The target is an AbrB/MazE/SpoVT family DNA-binding domain-containing protein from Adhaeribacter.

Target sequence: MKLRIQGNSLRLRLSEAEVTQFADTGQVEETITFSPDTTNALRYLLQQTSDKEVSVRFTNNLITVSIPEAMAKKWTDTNLVGFDDLIDVGKEKQLRIIVEKDLDCRH

Starting minibinder sequence: MKIIAPFNGEASSPLEQLLEIAKELGEDAYIELQGAKFNDEGMKKVNIYKDDEKYEVLFKLKQ

Modelled complex:
Amino acid sequence: MKLRIQGNSLRLRLSEAEVTQFADTGQVEETITFSPDTTNALRYLLQQTSDKEVSVRFTNNLITVSIPEAMAKKWTDTNLVGFDDLIDVGKEKQLRIIVEKDLDCRH
Amino acid sequence: MKIIAPFNGEASSPLEQLLEIAKELGEDAYIELQGAKFNDEGMKKVNIYKDDEKYEVLFKLKQ
């Protein structure tokens, strides 16, 4: 799973296998290790929840992107490439979240 | 392609260091993270892109 950070936006790209895993298990997580010490690891997670809105949480070096199960099913069960949303993160700031399929077949 | 020297992680986390580098390059620079679970000898490469140029940030964990 690829994560792009640009300004105030996060973009997640899932391979075909990762989209299948997300549909089957409800989540995909990636760990980027900068040292043997786990406190220097960055983790990012895309998960399905029973919530009605998209949300983002960043705690303990874990970025959690949560999407409603209905939205996830629509995305994984169709040919939709992706979706995006704007999330209020306090102090009148918004975070743009983009989740899309990484289309490896564009040879 | 440029290689950015590893820097001391004592003052800031790797993510904070990446964000500072991207901010210095400009608001349209972006950090691309890929799922590598292991680094080789404590070195991790992270790409930052600006104006069709690739900047490689190397993290040296020891030594």

All structures and binding effects described here are computed, and only experiments could confirm them.

## Variant 1: L15Y/E32R/L61I

In the starting binder, Leu15 on the first helix rests against target Leu42 and Phe58. Binder Glu32, on the second strand, forms a salt bridge with target Arg4, and the binder's loop residue Leu61 touches target Ser35.

The three swaps are predicted to be strongly deleterious, so the starting design remains the running best. No reliable bound arrangement emerges. Arginine facing target Arg4 probably turns attraction into repulsion, though a bulky, more polar tyrosine could also fit poorly.

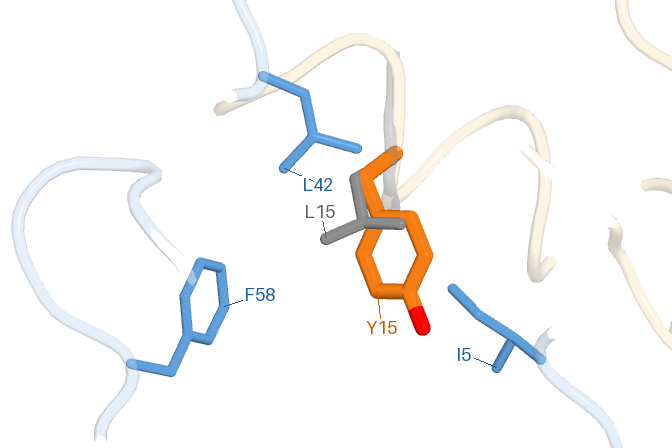
L15Y is overlaid on the earlier design's pose near target Ile5, Leu42 and Phe58, with the old side chain gray, the new one orange and target residues blue. The close-ups each come from a single predicted structure, whose polar contacts are dashed; the discussion ignores those that don't recur across predictions.

## Variant 2: A36E

Ala36, in a binder loop, only grazes target Thr31. Replacing it with glutamate is predicted to be beneficial, and the variant becomes the running best.

Glu36 lies against target Ile32 and makes hydrogen bonds to target Thr33, including its backbone. Binder Lys44 now bonds to that threonine too, while some hydrophobic contacts rearrange. The longer side chain likely helps by reaching polar partners that alanine cannot.

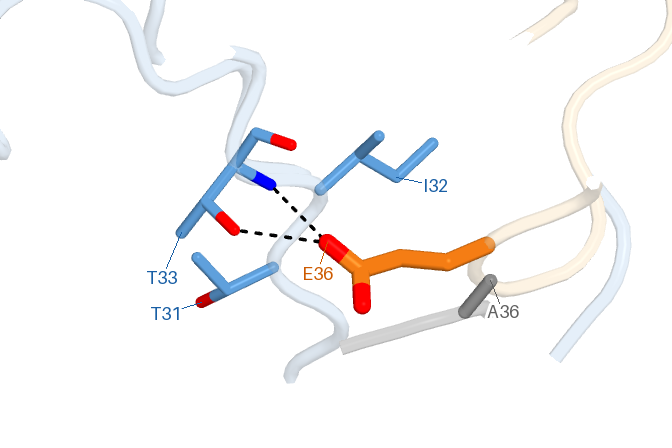
A36E is shown beside target Thr31, Ile32 and Thr33.

## Variant 3: Q34E/K44V/L61E

All three swaps fall in binder loops. Gln34 touches target Lys2, Lys44 hydrogen-bonds to target Thr33 and leans on target Phe34, and Leu61 contacts target Phe34 and Ser35.

This combination is predicted to be beneficial and is carried forward. Val44 keeps the phenylalanine contact but gives up the hydrogen bonds, Glu34 stays against target Lys2, and Glu61 just brushes target Pro36. Valine may suit the aromatic surface, and glutamate may complement the lysine's charge, but neither effect is isolated.

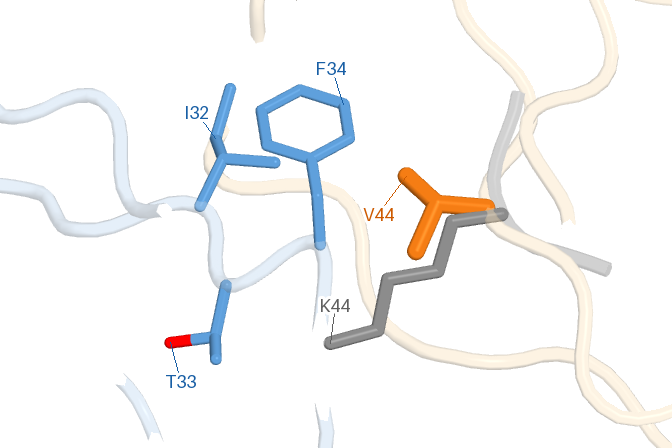
K44V appears with target Ile32, Thr33 and Phe34.

## Variant 4: P14N/E27S/L33V

Binder Pro14 sits against target Phe34 and Asn40, while binder Glu27 hardly reaches target Gln6 and Gly7. On the binder's second strand, Leu33 pairs its backbone with target Leu3 and nestles among target Leu3, Ile32, Leu42 and Tyr44.

The variant is predicted to be strongly deleterious and is dropped. It yields no trustworthy complex. The shorter valine may underfill the hydrophobic patch, although losing the proline contact could matter as well.

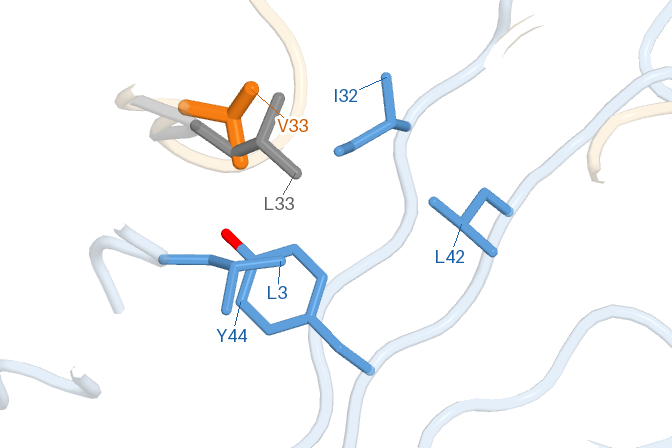
L33V is drawn among target Leu3, Ile32, Leu42 and Tyr44.

## Variant 5: E32D

This swap shortens binder Glu32, the salt-bridge partner of target Arg4, by one methylene group. It is predicted to be neutral, and the running best keeps glutamate.

Asp32 makes the same salt bridge, which suggests that charge matters more here than side-chain length.

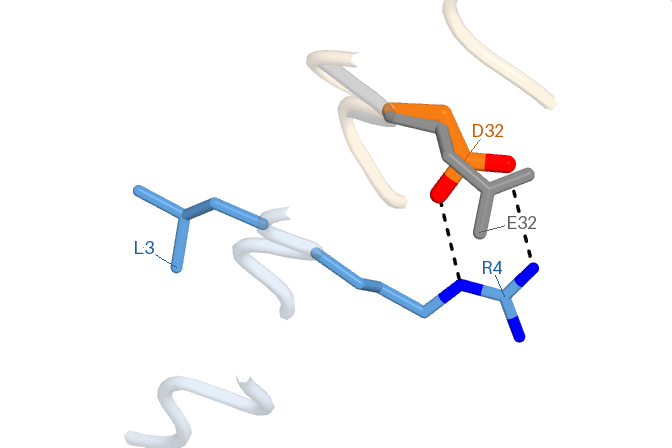
E32D is shown with target Leu3 and Arg4.

## Variant 6: L15V/E32Q/E61F

In the running best, Leu15 contacts target Leu42, Phe58 and Ile63, Glu32 pairs with target Arg4, and Glu61 skims target Pro36. Together the swaps are predicted to be deleterious, and none is kept.

Val15 no longer reaches target Ile63, and Gln32 offers a hydrogen bond in place of the salt bridge. Phe61 spreads across the target from Thr33 to Pro36. That extra contact may fail to offset the other losses, or may carry a cost of its own.

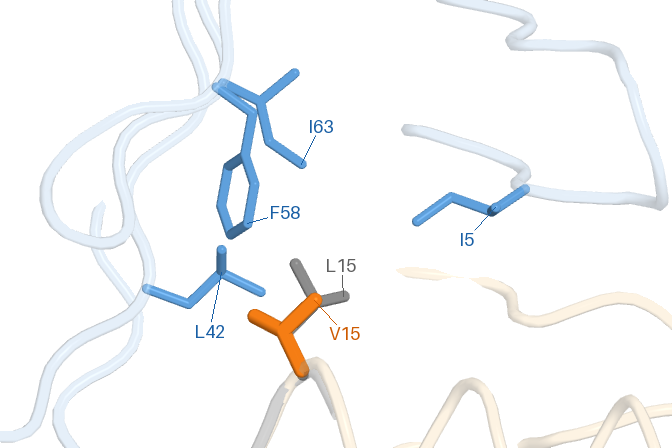
L15V is seen near target Ile5, Leu42, Phe58 and Ile63.

## Variant 7: E27Q/L33K/E36L

Binder Glu27 lies at the margin of the interface, Leu33 occupies the patch around target Leu3 and Tyr44, and Glu36 rests on target Ile32.

These swaps are predicted to be strongly deleterious, leaving the running best unchanged. The binder can no longer be placed with confidence. Lys33 is the likeliest cause, because burying a charge among hydrophobic groups strips away its water with little in return. The other swaps may contribute.

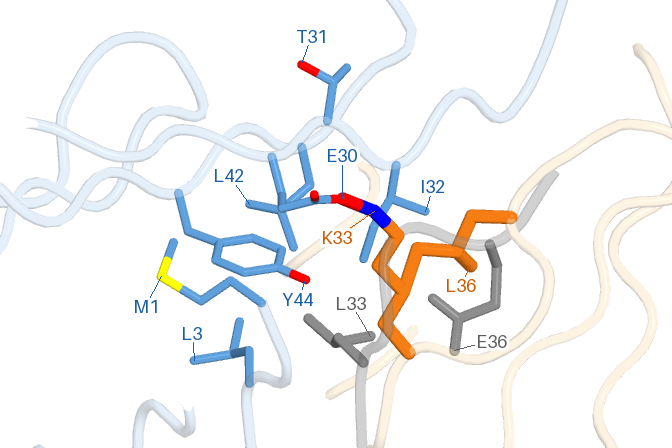
L33K/E36L is shown with nearby target residues, including Leu3, Ile32, Leu42 and Tyr44.

## Variant 8: S13F/E34K/E61Q

Among these binder loop residues, Glu34 lies against target Lys2, while Ser13 and Glu61 make glancing contact with target Asn61 and Pro36, respectively. The set is predicted to be strongly deleterious and is discarded.

Phe13 gains contact with target Leu42, Phe58 and Asn61, and the backbone of Lys34 bonds to target Tyr44. However, the contact with target Lys2 disappears, and binder Ile31 loses its packing against target Ile5. Charge repulsion or the added ring may be disturbing how the binder's strand sits.

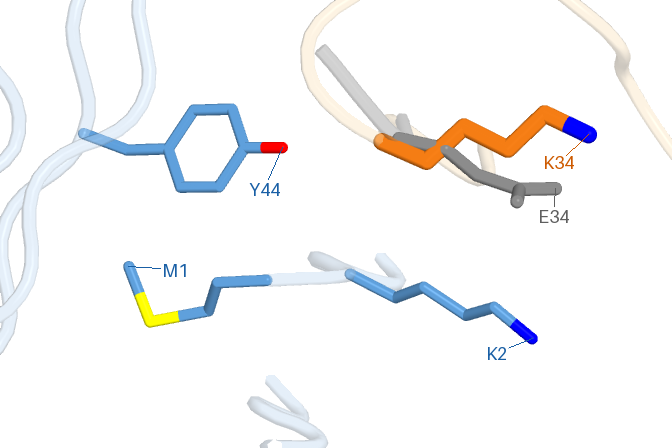
E34K appears beside target Met1, Lys2 and Tyr44.

## Variant 9: E34Y/E36L/F38V

Within one binder loop, Glu34 touches target Lys2, Glu36 touches target Ile32, and Phe38 has no lasting target contact. Changing all three is predicted to be strongly deleterious, so the running best stands.

Tyr34 and Leu36 keep the same partners, and Val38 grazes target Thr33. Target Tyr44, though, loses its packing with binder Leu33 and its hydrogen bond from the backbone of binder Gly35. The loop may change shape, and removing two acidic groups may also hurt.

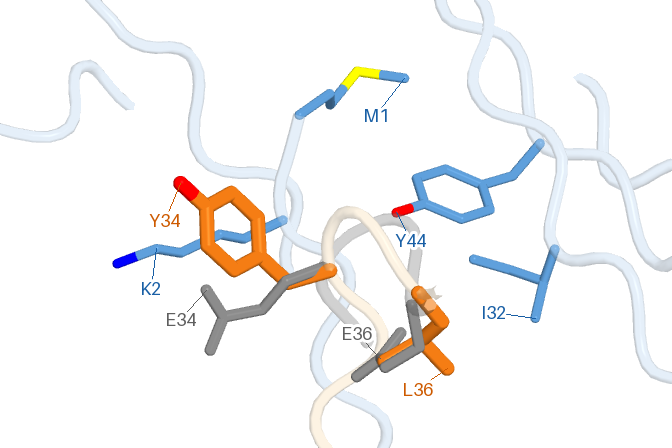
E34Y/E36L is drawn with target Met1, Lys2, Ile32 and Tyr44.

## Variant 10: P6N/D28G/E32D

Pro6, on the binder's first strand, has no regular target partner. Binder Asp28 uses its backbone to hydrogen-bond to target Gln6, and Glu32 pairs with target Arg4.

The trio is predicted to be beneficial and enters the running best. Gly28 and Asp32 preserve those interactions and Asn6 adds none, so the contacts do not explain the gain. Since E32D alone is neutral, the other swaps may be responsible, perhaps by easing the binder's backbone geometry.

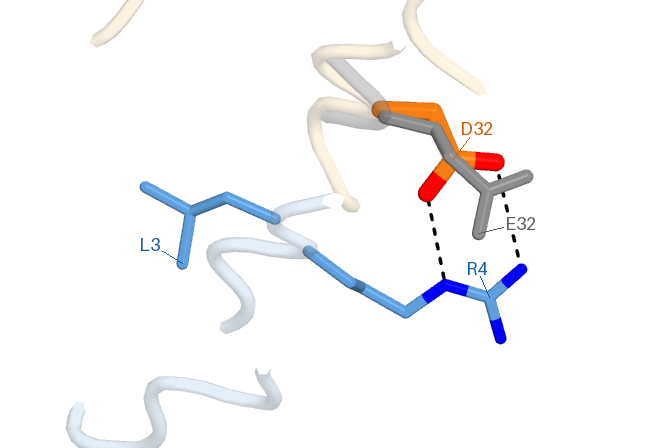
E32D is viewed alongside target Leu3 and Arg4.

## Variant 11: Y30K/E34P/F59M

Tyr30, on the binder's second strand, lies across target Arg4 and Gln6. Binder Glu34 touches target Lys2, and Phe59 on the binder's fourth strand meets target Phe34.

This variant is predicted to be deleterious and is set aside. Lys30 keeps its neighbours but brings positive charge close to target Arg4. Pro34 turns to target Glu30 and Ile32, and Met59 still touches the phenylalanine. Binder Phe7 and Gly28 lose backbone hydrogen bonds, while Glu61 gains bonds to the target. Repulsion and a stiffer loop are both plausible causes.

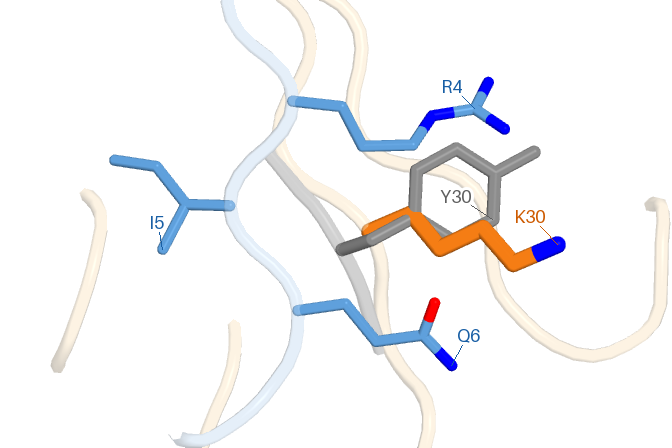
Y30K is shown against target Arg4, Ile5 and Gln6.

## Variant 12: M1P

The binder's first residue, Met1, makes no consistent contact with the target. Proline here is predicted to be beneficial and joins the running best.

Pro1 has no steady partner either, so the contacts offer no explanation. An indirect effect on the binder's first strand is possible.

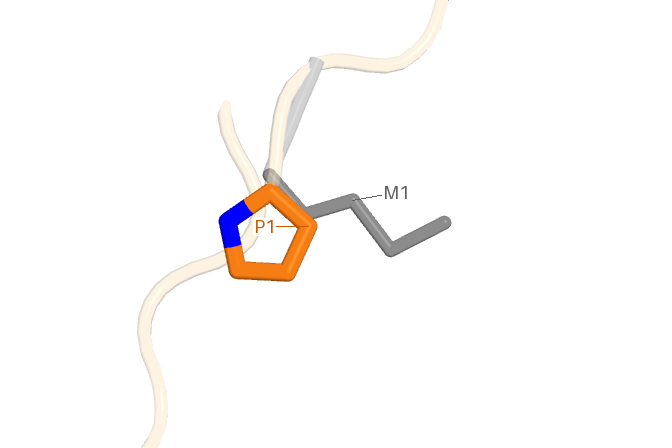
M1P is shown with no target residue near enough to draw.

## Variant 13: F7L

Binder Phe7, in a loop, covers target Phe34, Ser35 and Pro36, and its backbone hydrogen-bonds to target Asn40. The swap to leucine is predicted to be deleterious, so phenylalanine stays.

Leu7 touches target Phe34 and Asn40 but loses the other two contacts and the hydrogen bond. Added packing by binder Leu15 and Leu33 apparently does not compensate. The broad, flat ring probably fits this target loop better than a branched chain does.

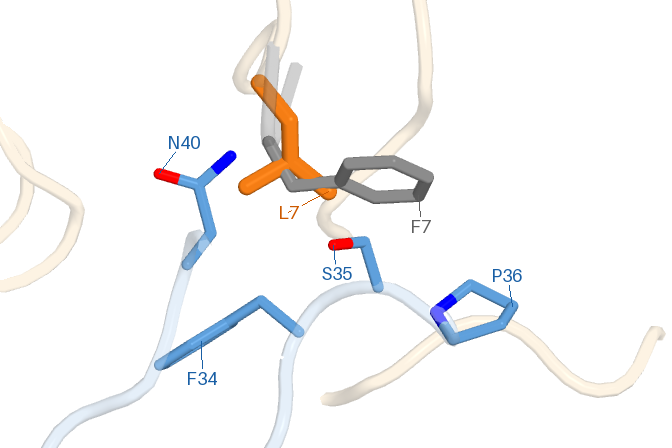
F7L appears with target Phe34, Ser35, Pro36 and Asn40.

## Variant 14: S13T

Ser13, just before the binder's first helix, lightly brushes target Asn61. Threonine is predicted to be neutral and is not adopted.

Thr13 makes the same marginal contact, so its extra methyl group seems to find little to do.

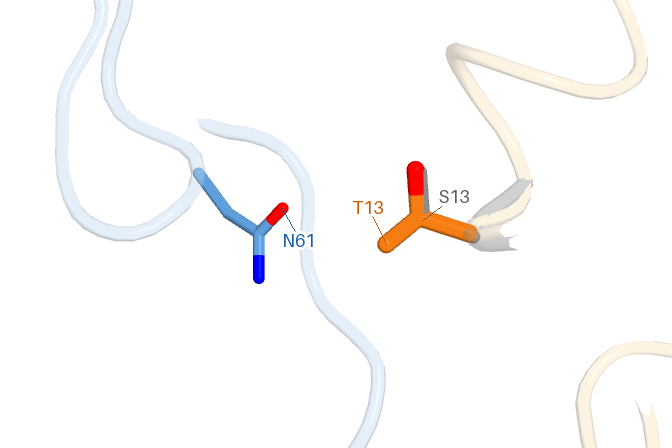
S13T is drawn next to target Asn61.

## Variant 15: F7L/A11K/G35P

Binder Phe7 lies on the target loop around Phe34, Ala11 has no stable target contact, and the backbone of Gly35 bonds to target Tyr44. Combined, the swaps are predicted to be deleterious, and the running best holds.

Leu7 again covers less of the loop, and Lys11 finds no partner. Pro35 trades the hydrogen bond for contact with target Glu30, while binder Glu34 leaves target Lys2. Because F7L is unfavorable alone, the proline's share is unclear.

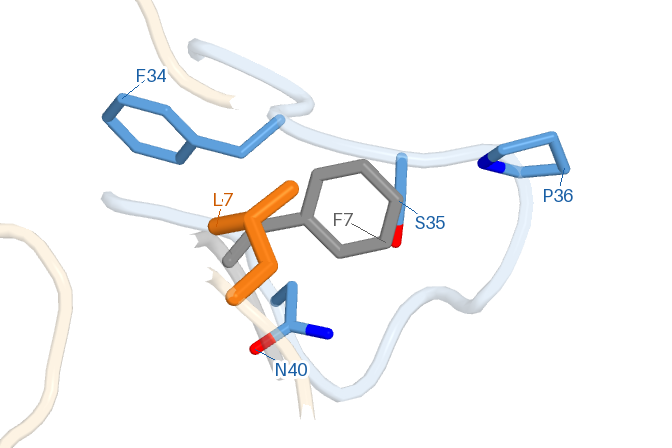
F7L is seen beside target Phe34, Ser35, Pro36 and Asn40.

## Variant 16: G35P/M43E/D51K

Of these binder loop residues, only Gly35 steadily engages the target, through its backbone bond to Tyr44. The variant is predicted to be deleterious and is not retained.

Pro35 again touches target Glu30 and lacks the bond, and binder Leu33 loses contact with target Ile32 and Tyr44. Glu43 and Lys51 remain off the interface. Proline has no backbone NH and cannot adopt many conformations open to glycine, so it may distort this loop, though it is never tested alone.

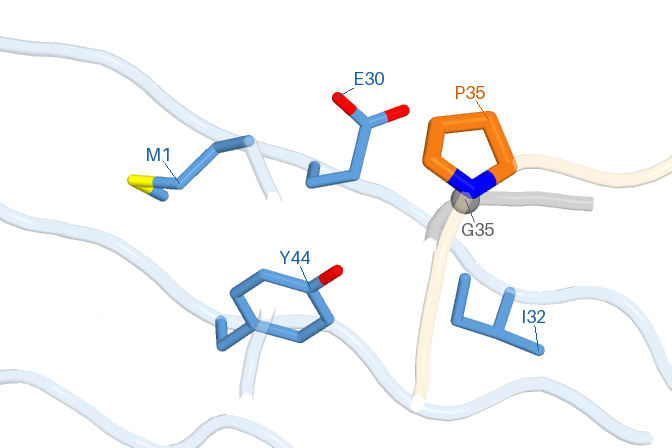
G35P is shown among target Met1, Glu30, Ile32 and Tyr44.

## The final design

The overall best is variant 12, which carries M1P/P6N/D28G/E32D/Q34E/A36E/K44V/L61E. Relative to the start, these swaps together are predicted to be strongly beneficial, and the interface is modelled with confidence.

Final sequence: PKIIANFNGEASSPLEQLLEIAKELGEGAYIDLEGEKFNDEGMVKVNIYKDDEKYEVLFKEKQ

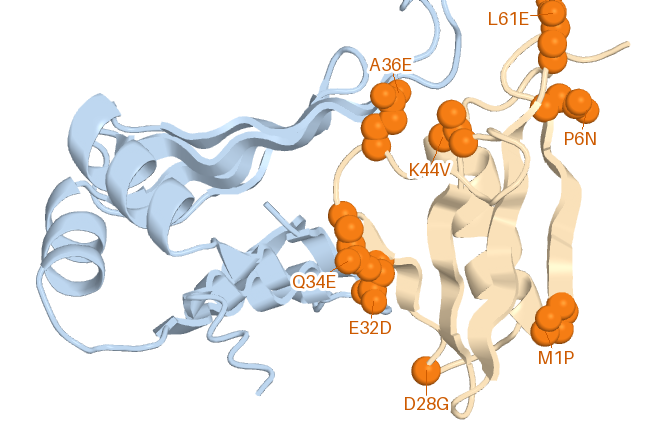
The final complex shows the target in pale blue and the binder in pale orange, with side chains that differ from the start as orange spheres.

## What the predictions favor

The predictions favor a binder that pairs strand to strand with the target, with Ile31 and Leu33 making backbone hydrogen bonds to target Ile5 and Leu3 and packing hydrophobic side chains against them. Along this edge, binder Tyr30 covers target Arg4 and Gln6, and either aspartate or glutamate at position 32 pairs with the arginine. In the following binder loop, the favored residues are Glu34 beside target Lys2, Gly35 bonding to target Tyr44, and Glu36 reaching target Thr33.

Hydrophobic contacts complete the modelled interface. Binder Phe7, Pro14, Val44 and Phe59 gather around target Phe34, and binder Leu15 meets target Leu42 and Phe58. Single swaps support phenylalanine over leucine at position 7 and glutamate over alanine at 36.

The predictions argue against positive charge at binder positions 30, 32 and 34, a shorter or charged side chain at 33, valine or tyrosine at 15, and proline at 34 or 35. These warnings come from combined swaps, so each is less certain than the preferences at positions 7 and 36.